# Fitting a minibinder to a helical patch on a MobA-like protein

How does a binder grip a surface where tiny glycines and alanines lie among bulkier methionine, tyrosine, asparagine and arginine side chains? It has to cover nonpolar atoms without crowding them or leaving polar groups unpaired. That is the problem at this largely helical site on a MobA-like NTP transferase domain-containing protein from Pseudomonadota.

Target sequence: MSPPFPPSSAPVVIVLAAGRGERFSASGGSVHKLAALLAGRPVLEHVLAAVRSSGLPHHLVQADASRPGMGDSIAAGVRATADAPGWLILPADLPLVCGESLRAVAAALAQHAAAVPMYQGTRGHPVGFSVACRGGLLNLKGNQGAAPVLRAYQAMNSIAFLELDDIGIVTDIDTVEDLERAEVLLAAR

Starting binder, 89 residues: SMEKMKEIAKEIDKILKELEKLYKNDPKAQKILKEMKEAAKKMVKSKAAREEFKRLLMKLLEHGGPAEPVSKALKIAILYGELTELASQ

Predicted structure:
């Protein structure tokens, strides 16, 4: 499938693969959580496959000791893709996310400064940011991720909240139990 | 209350003055900030002024710039939200 936009004219999916996975290791995981197998494929591969199926361009942000927090990682990804018309911030620990959900979030940026996907009332990922958010995203620091930018645009009533029928947007892998639950959910599809 | 809204508006005005200094060599930001200051004078009592202020604030944030002025503009967005919440009561 061809992407719906040329790379320079489409929102870029920033895939955040910078975490150490310490809770996964503490719960008994023997490998990094992104390398752990879900239905025989690494968690990270499931995420990248969903991104490919969305047709959107992406940029992978990997671990870097010089970037201590999630906000630093987001800013690095946006800096690397600063000419993009928008960004979807996608943690790499959501192996069940569907490409259609990424497309829905990206489409909402045509009419909103930011877009937050919802599954049965729970906020999920990816969160989308239009070019209006570039300045805020480039200056993120620390461990709150994009929360400061979201709070500002929500305070201005400039966020779309999108109810999506995709449990994958809220199914993140932090522990071995989470991975076992993801196996059950994937098998039920 | 009207008194709380006026306090928030004063804090916003203080930050706008700081932003004018931080953007002193940025003519595009200066034009946006001048319009924001005019809307800010009216926004406690005028919904139209609050909407205009919001539009300008979004333009300023899209314009962007160094970390310090962007951080201050985000703080204005939070204060703006508090003011509009009080106005809706």
């Amino acid at each position: 499938m061809s992407p719906p936009f040329p790379p320079s004219s489409a929102p870029v999916v920033i895939v955040l693969a910078a975490g150490r996975g310490e809770r996964f290791s503490a719960s008994g995981g023997s490998v990094h959580k992104l390398a752990a197998l879900l239905a025989g494929r690494p968690v990270l591969e499931h995420v990248l496959a969903a991104v490919r199926s969305s047709g959107l361009p992406h940029h992978l942000v990997q671990a870097d000791a010089s970037r201590p927090g999630m906000g630093d990682s987001i800013a690095a990804g946006v800096r690397a893709t600063a000419d993009a018309p928008g960004w979807l911030i996608l943690p790499a620990d959501l192996p069940l996310v569907c490409g259609e959900s990424l497309r829905a979030v990206a489409a909402a940026l045509a009419q909103h400064a930011a877009a937050v996907p919802m599954y049965q009332g729970t906020r999920g990922h990816p969160v989308g940011f239009s070019v209006a958010c570039r300045g805020g995203l480039l200056n993120l620091k620390g461990n709150q991720g994009a929360a400061p930018v979201l709070r500002a645009y929500q305070a201005m009533n400039s966020i779309a909240f999108l109810e999506l029928d995709d449990i994958g947007i809220v199914t993140d892998i932090d522990t071995v139990e989470d991975l076992e639950r993801a196996e059950v959910l994937l098998a039920a599809r | 209350s009207m008194e709380k809204m006026k306090e928030i508006a004063k804090e916003i005005d203080k930050i706008l003055k700081e932003l004018e200094k931080l953007y002193k060599n940025d003519p595009k930001a200066q034009k946006i900030l001048k319009e924001m200051k005019e809307a800010a004078k009216k926004m406690v009592k005028s919904k139209a002024a609050r909407e205009e202020f919001k539009r300008l604030l979004m333009k300023l944030l899209e314009h962007g710039g160094p970390a310090e002025p962007v951080s201050k503009a985000l703080k204005i967005a939070i204060l703006y939200g508090e003011l509009t919440e009080l106005a809706s009561q």

The structures and binding effects described here are all inferred by computation, not observed in experiments.

The binder meets the target mainly through its third and fourth helices. Each trial makes one or more swaps in the baseline, the best design so far. Swapped residues always belong to the binder, and every residue numbered above 100 belongs to the target.

## Trial 1

Q: Leu61 in helix 3 rests on the target's Tyr153, and Ile78 in helix 4 on Arg151. Is Leu61→Arg + Ile78→Leu an improvement over the baseline?

A: No, it is predicted to be a large step backward, with no reliable bound arrangement. Putting a charge into a nonpolar contact is a plausible cause, though the reshaped side chain at 78 may contribute.

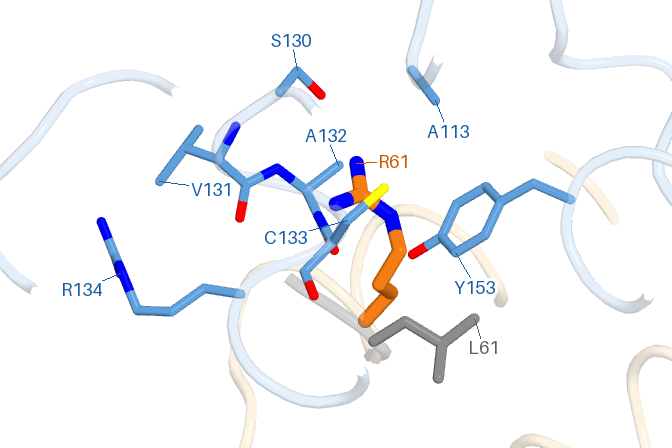
Leu61→Arg overlaid on the earlier pose near Val131, Ala132 and Tyr153, with the old side chain gray, the new one orange and target residues blue. Throughout, dashed lines are the polar contacts of just the one model drawn; only those that persist from model to model count as bonds in the text.

## Trial 2

Q: Lys54 in helix 3 lies against the target's Met156 and hydrogen-bonds to its backbone, while Ile78 meets Arg151. Is Lys54→Ile + Ile78→Trp harmful or helpful?

A: Very harmful, the prediction suggests, and the binder's placement becomes uncertain. Isoleucine's side chain cannot make that hydrogen bond, and tryptophan may be too bulky.

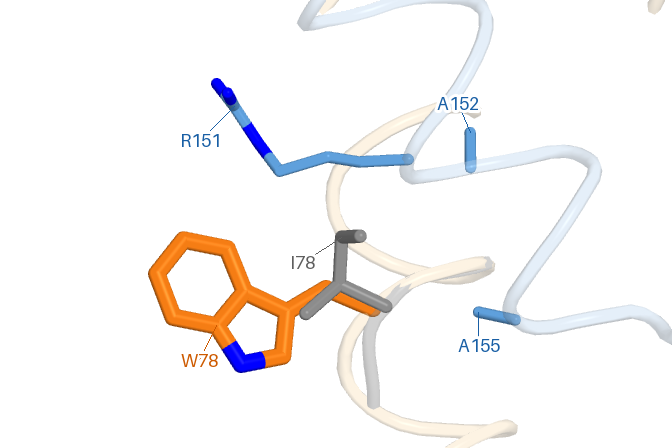
Ile78→Trp overlaid on the earlier pose, beside target Arg151, Ala152 and Ala155.

## Trial 3

Q: Lys31 in helix 2 has no consistent target contact, whereas Met58 in helix 3 leans on Met156. Is Lys31→Glu + Met58→Lys likely to harm binding?

A: Yes, severe harm is expected, and no convincing complex emerges. Charging a contact between two methionines seems the likelier culprit, but an indirect effect of Glu31 remains possible.

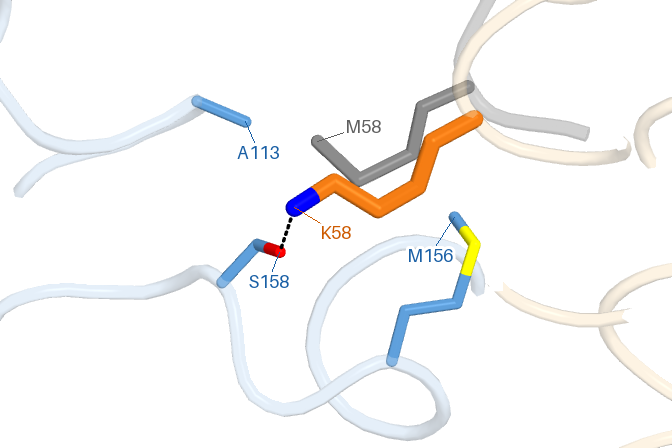
Met58→Lys with target Ala113, Met156 and Ser158.

## Trial 4

Q: Glu62 in helix 3 sits against the target's Val131 and Ala132, and Ile78 against Arg151. How would Glu62→His + Ile78→Pro change engagement?

A: It greatly weakens modelled engagement, leaving the new contacts unknown. Proline probably disrupts helix 4, and histidine may also fit poorly.

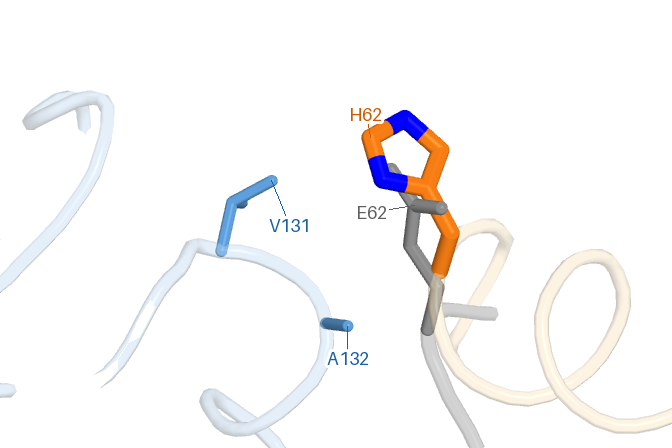
Glu62→His beside target Val131 and Ala132.

## Trial 5

Q: Would Lys54→Phe + Glu62→Arg, which alters helix 3 where it meets the target's Met156, Val131 and Ala132, help or hurt?

A: Hurt, and badly, according to the prediction. The binder finds no dependable position. Phenylalanine gives up lysine's hydrogen-bonding group and arginine reverses a charge, so either could be responsible.

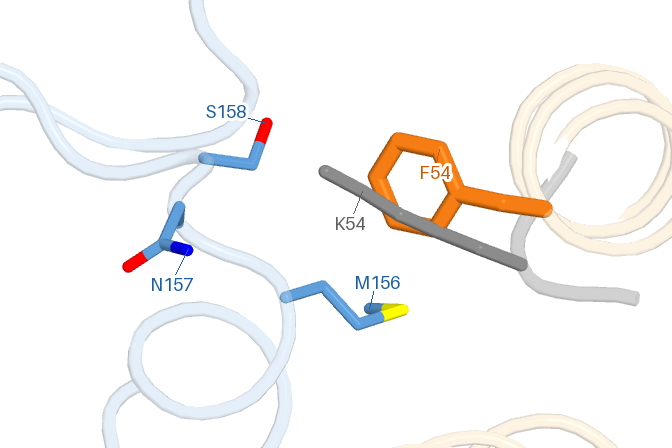
Lys54→Phe near target Met156, Asn157 and Ser158.

## Trial 6

Q: Ala67, at the start of helix 4, nestles against the target's Asn139. Does Ala67→Leu improve on the baseline?

A: No, it is a predicted step backward, without a trustworthy placement. The space beside Asn139 may suit a methyl group better than a long, branched side chain.

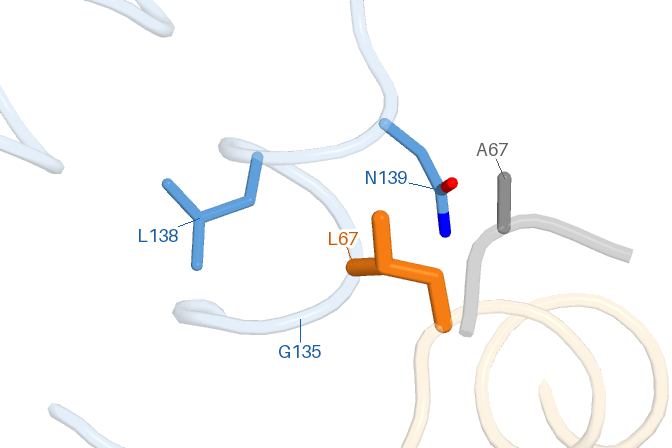
Ala67→Leu with target Gly135, Leu138 and Asn139.

## Trial 7

Q: Glu62 touches the target's Val131 and Ala132. Is Glu62→Arg alone harmful or helpful?

A: Strongly harmful in the computed result, with no well-defined complex. This swap is therefore enough to produce a setback like that of trial 5. A longer, positive side chain may be unwelcome at a site that already carries arginines, although the contacts show no salt bridge to lose.

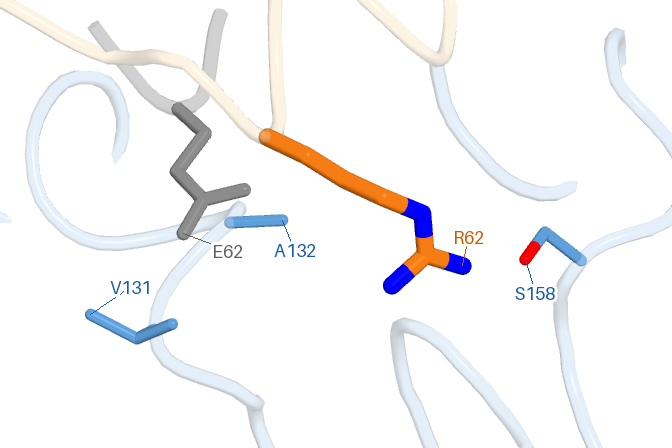
Glu62→Arg near target Val131, Ala132 and Ser158.

## Trial 8

Q: Gly65 and Pro66, in the loop between helices 3 and 4, only graze the target's Asn139. Is Gly65→Gln + Pro66→Thr likely to harm binding?

A: No, it is predicted to be beneficial, and both swaps enter the baseline. Gln65 and Ala67 now hydrogen-bond to Asn139 through their backbones, Thr66 stays marginal, and Met58 gains contact with Tyr153. Replacing flexible glycine and constrained proline may let the loop present its backbone better, though neither swap can be credited alone.

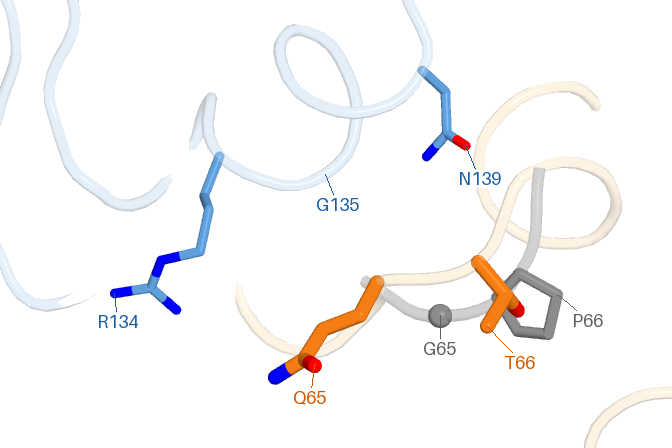
Gly65→Gln + Pro66→Thr beside target Arg134, Gly135 and Asn139.

## Trial 9

Q: Ala67 now both touches and hydrogen-bonds to the target's Asn139. How would Ala67→Pro change engagement?

A: It weakens predicted engagement. Pro67 still touches Asn139, but the hydrogen bond disappears, probably because proline has no backbone NH to donate.

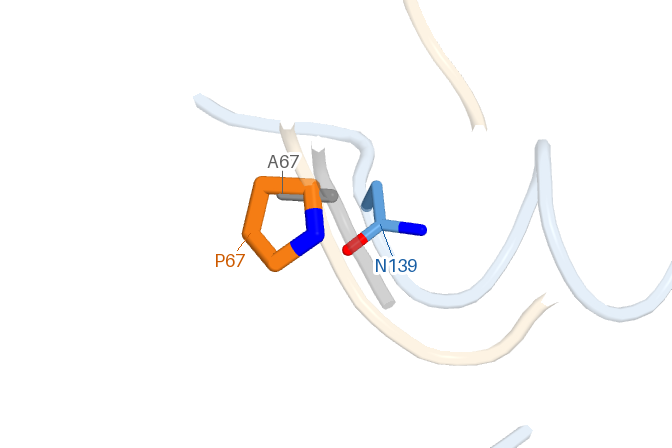
Ala67→Pro next to target Asn139.

## Trial 10

Q: Leu74 in helix 4 rests on the target's Ala152. Would Leu74→His help or hurt the interaction?

A: Help, as modelled, so His74 joins the baseline. It keeps Ala152 and also reaches Val149, while Ile78 loses a contact with Ala152. A flat ring may fit between these small nonpolar residues better than branched leucine does.

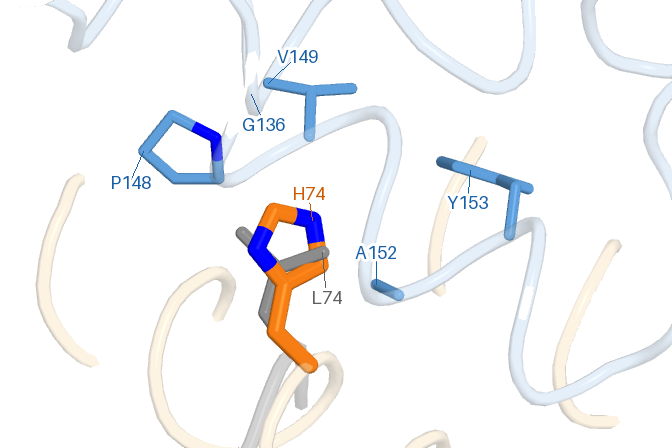
Leu74→His among target Gly136, Pro148, Val149, Ala152 and Tyr153.

## Trial 11

Q: Met58 contacts the target's Ala113, Tyr153 and Met156, and Ala77 in helix 4 contacts Ala152 and Met156. Is Met58→Phe + Ala77→Leu an improvement?

A: No, expected binding falls sharply, and the binder cannot be placed with confidence. Both swaps stay hydrophobic, so the trouble may be added bulk around Met156.

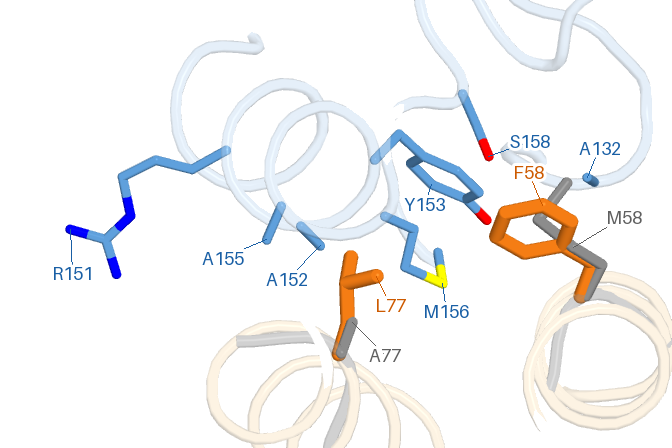
Met58→Phe + Ala77→Leu overlaid on the earlier pose, near target Ala152, Tyr153 and Met156.

## Trial 12

Q: In helix 4, Val70 covers the target's Gly135, and Gly81 just brushes Ala155. Is Val70→Thr + Gly81→Tyr harmful or helpful?

A: Very harmful, by prediction, with no settled binding mode. Threonine puts a hydroxyl where a methyl group was, and tyrosine needs far more room than glycine. Either might spoil a close approach.

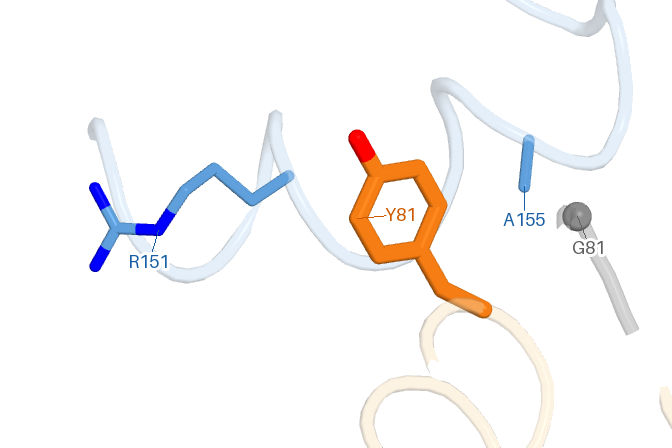
Gly81→Tyr beside target Arg151 and Ala155.

## Trial 13

Q: Lys54 holds the target's Met156 by packing and a hydrogen bond, while His74 meets Val149 and Ala152. Is Lys54→Ser + His74→Tyr likely to harm binding?

A: Yes, the predicted harm is large. Tyr74 spreads over Gly136, Val149, Ala152 and Tyr153, but Ser54 loses the hydrogen bond and scarcely reaches Met156. That loss may outweigh the broader ring contact, or tyrosine's hydroxyl may carry its own cost.

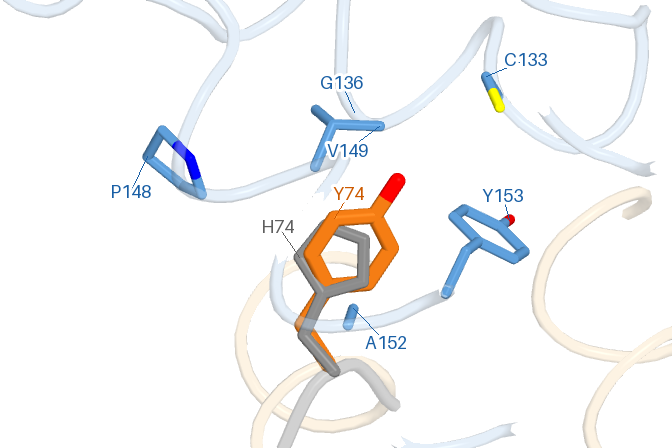
His74→Tyr among target Gly136, Val149, Ala152 and Tyr153.

## Trial 14

Q: Lys54 bonds to the backbone of the target's Met156, and the loop's Gln65 bonds through its own backbone to Asn139. How would Lys54→Phe + Gln65→Thr change engagement?

A: Computed engagement weakens greatly, and no credible arrangement remains. Losing lysine's hydrogen bond is again a reasonable suspicion, though threonine could also reshape the loop.

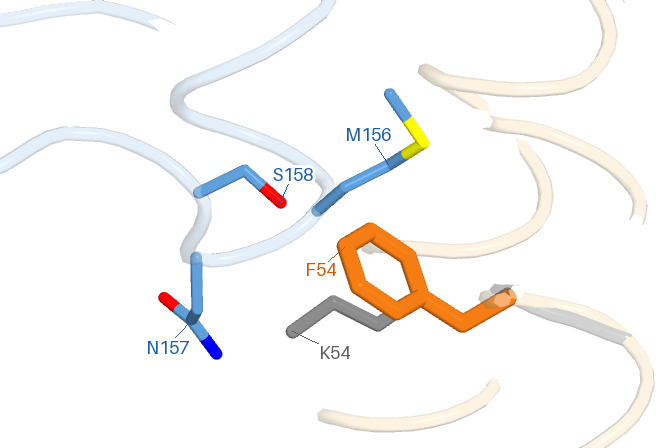
Lys54→Phe overlaid on the earlier pose, with target Met156, Asn157 and Ser158.

## Trial 15

Q: Ala67 touches and bonds to the target's Asn139, while Gly81 skims Ala155. Would Ala67→His + Gly81→Met help or hurt?

A: It is expected to hurt considerably, and the new contacts cannot be established. Both swaps enlarge very small residues, so crowding is plausible and would agree with the Leu67 result.

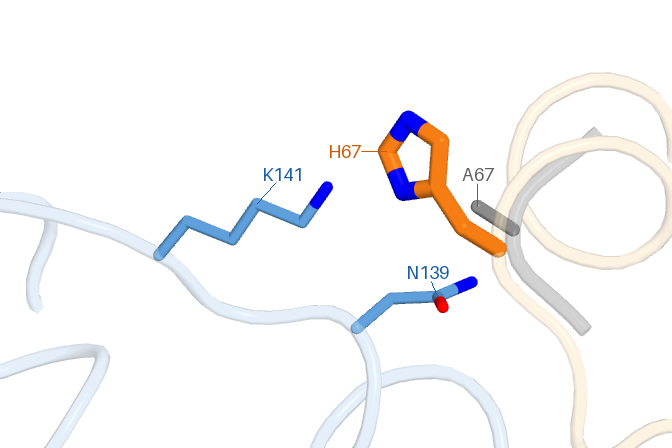
Ala67→His near target Asn139 and Lys141.

## Trial 16

Q: Ala67 keeps its packing and hydrogen bond with the target's Asn139 now that His74 is present. Is Ala67→Pro an improvement on this baseline?

A: No, it is a large predicted step backward. As in trial 9, the contact survives and the bond does not, pointing again to the missing NH. The contacts do not explain why the penalty is greater here.

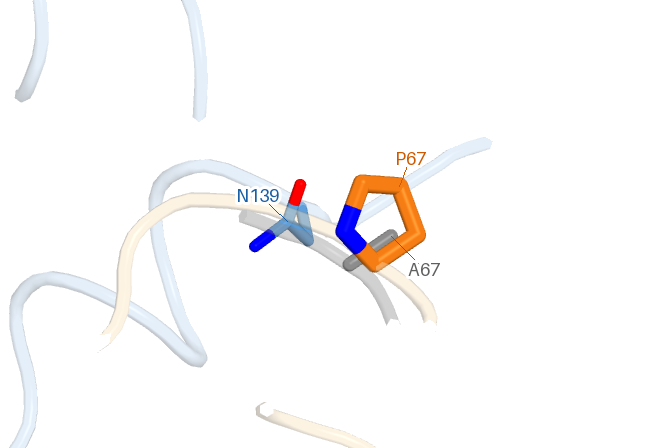
Ala67→Pro beside target Asn139.

## Trial 17

Q: In helix 3, Leu57 and Leu61 both press on the target's Met156, and Leu61 also meets Tyr153. Is Leu57→Val + Leu61→Trp harmful or helpful?

A: Decidedly harmful, as computed, with no clear docking position. Valine may fall short of Met156, while tryptophan may overfill the space beside Tyr153.

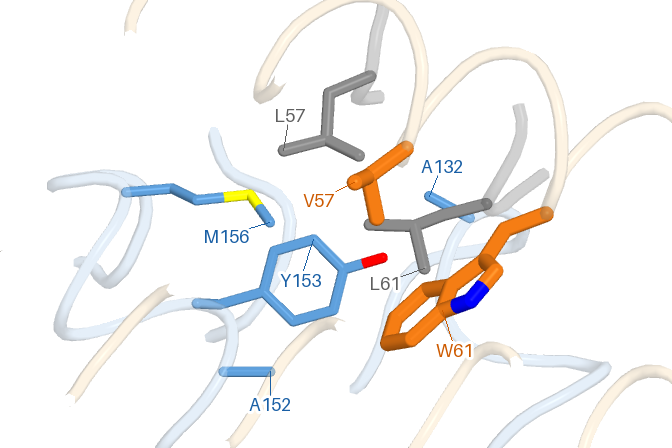
Leu57→Val + Leu61→Trp with target Ala132, Ala152, Tyr153 and Met156.

## Trial 18

Q: Gly64 in the loop lightly touches the target's Gly135, and His74 lies on Val149 and Ala152. Is Gly64→Val + His74→Phe likely to harm binding?

A: No, a large benefit is predicted, and both swaps are kept. Phe74 covers Gly136 and Pro148 as well as Val149 and Ala152. Val64 still only grazes Gly135, and Ala67 stops packing against Asn139 but keeps its hydrogen bond. A nonpolar ring plausibly suits this nonpolar patch, although valine may also help by restraining the loop.

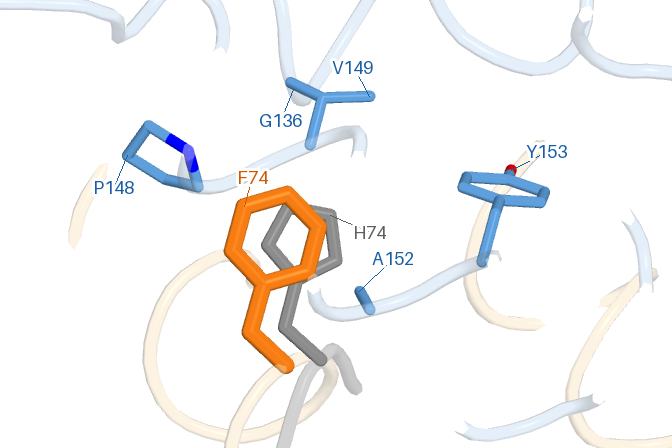
His74→Phe among target Gly136, Pro148, Val149, Ala152 and Tyr153.

## What this target wants from a binder

The best design overall carries Gly64→Val + Gly65→Gln + Pro66→Thr + Leu74→Phe. Its predicted binding is far better than the starting design's, and its interface is modelled with confidence.

Final sequence: SMEKMKEIAKEIDKILKELEKLYKNDPKAQKILKEMKEAAKKMVKSKAAREEFKRLLMKLLEHVQTAEPVSKAFKIAILYGELTELASQ

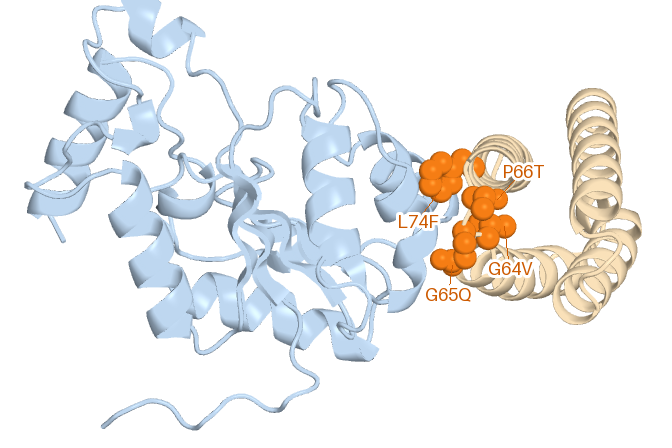
The whole final complex, with the target pale blue, the binder pale orange and side chains that differ from the start as orange spheres.

The predictions favor a close nonpolar fit around the target's Met156 and Tyr153, supplied by the binder's Leu57, Met58, Leu61 and small Ala77, with Lys54 reaching the Met156 backbone. They also favor keeping Glu62 against Ala132, Val70 against Gly135 and Ile78 against Arg151. Of these binder positions, only 62 is tested alone, so the other preferences are tentative.

At binder position 74 they favor a flat ring. Histidine improves on leucine by itself, and phenylalanine, accompanied by Val64, does best. Near the target's Asn139 they favor a loop that lets the backbones of residues 65 and 67 form hydrogen bonds, with alanine at 67.

The clearest things to avoid, by these predictions, are arginine at 62 and proline or leucine at 67. Paired swaps also caution against replacing Lys54, putting positive charge or large rings at 58 or 61, making 70 polar, placing proline at 78, and adding bulk at 77 or 81.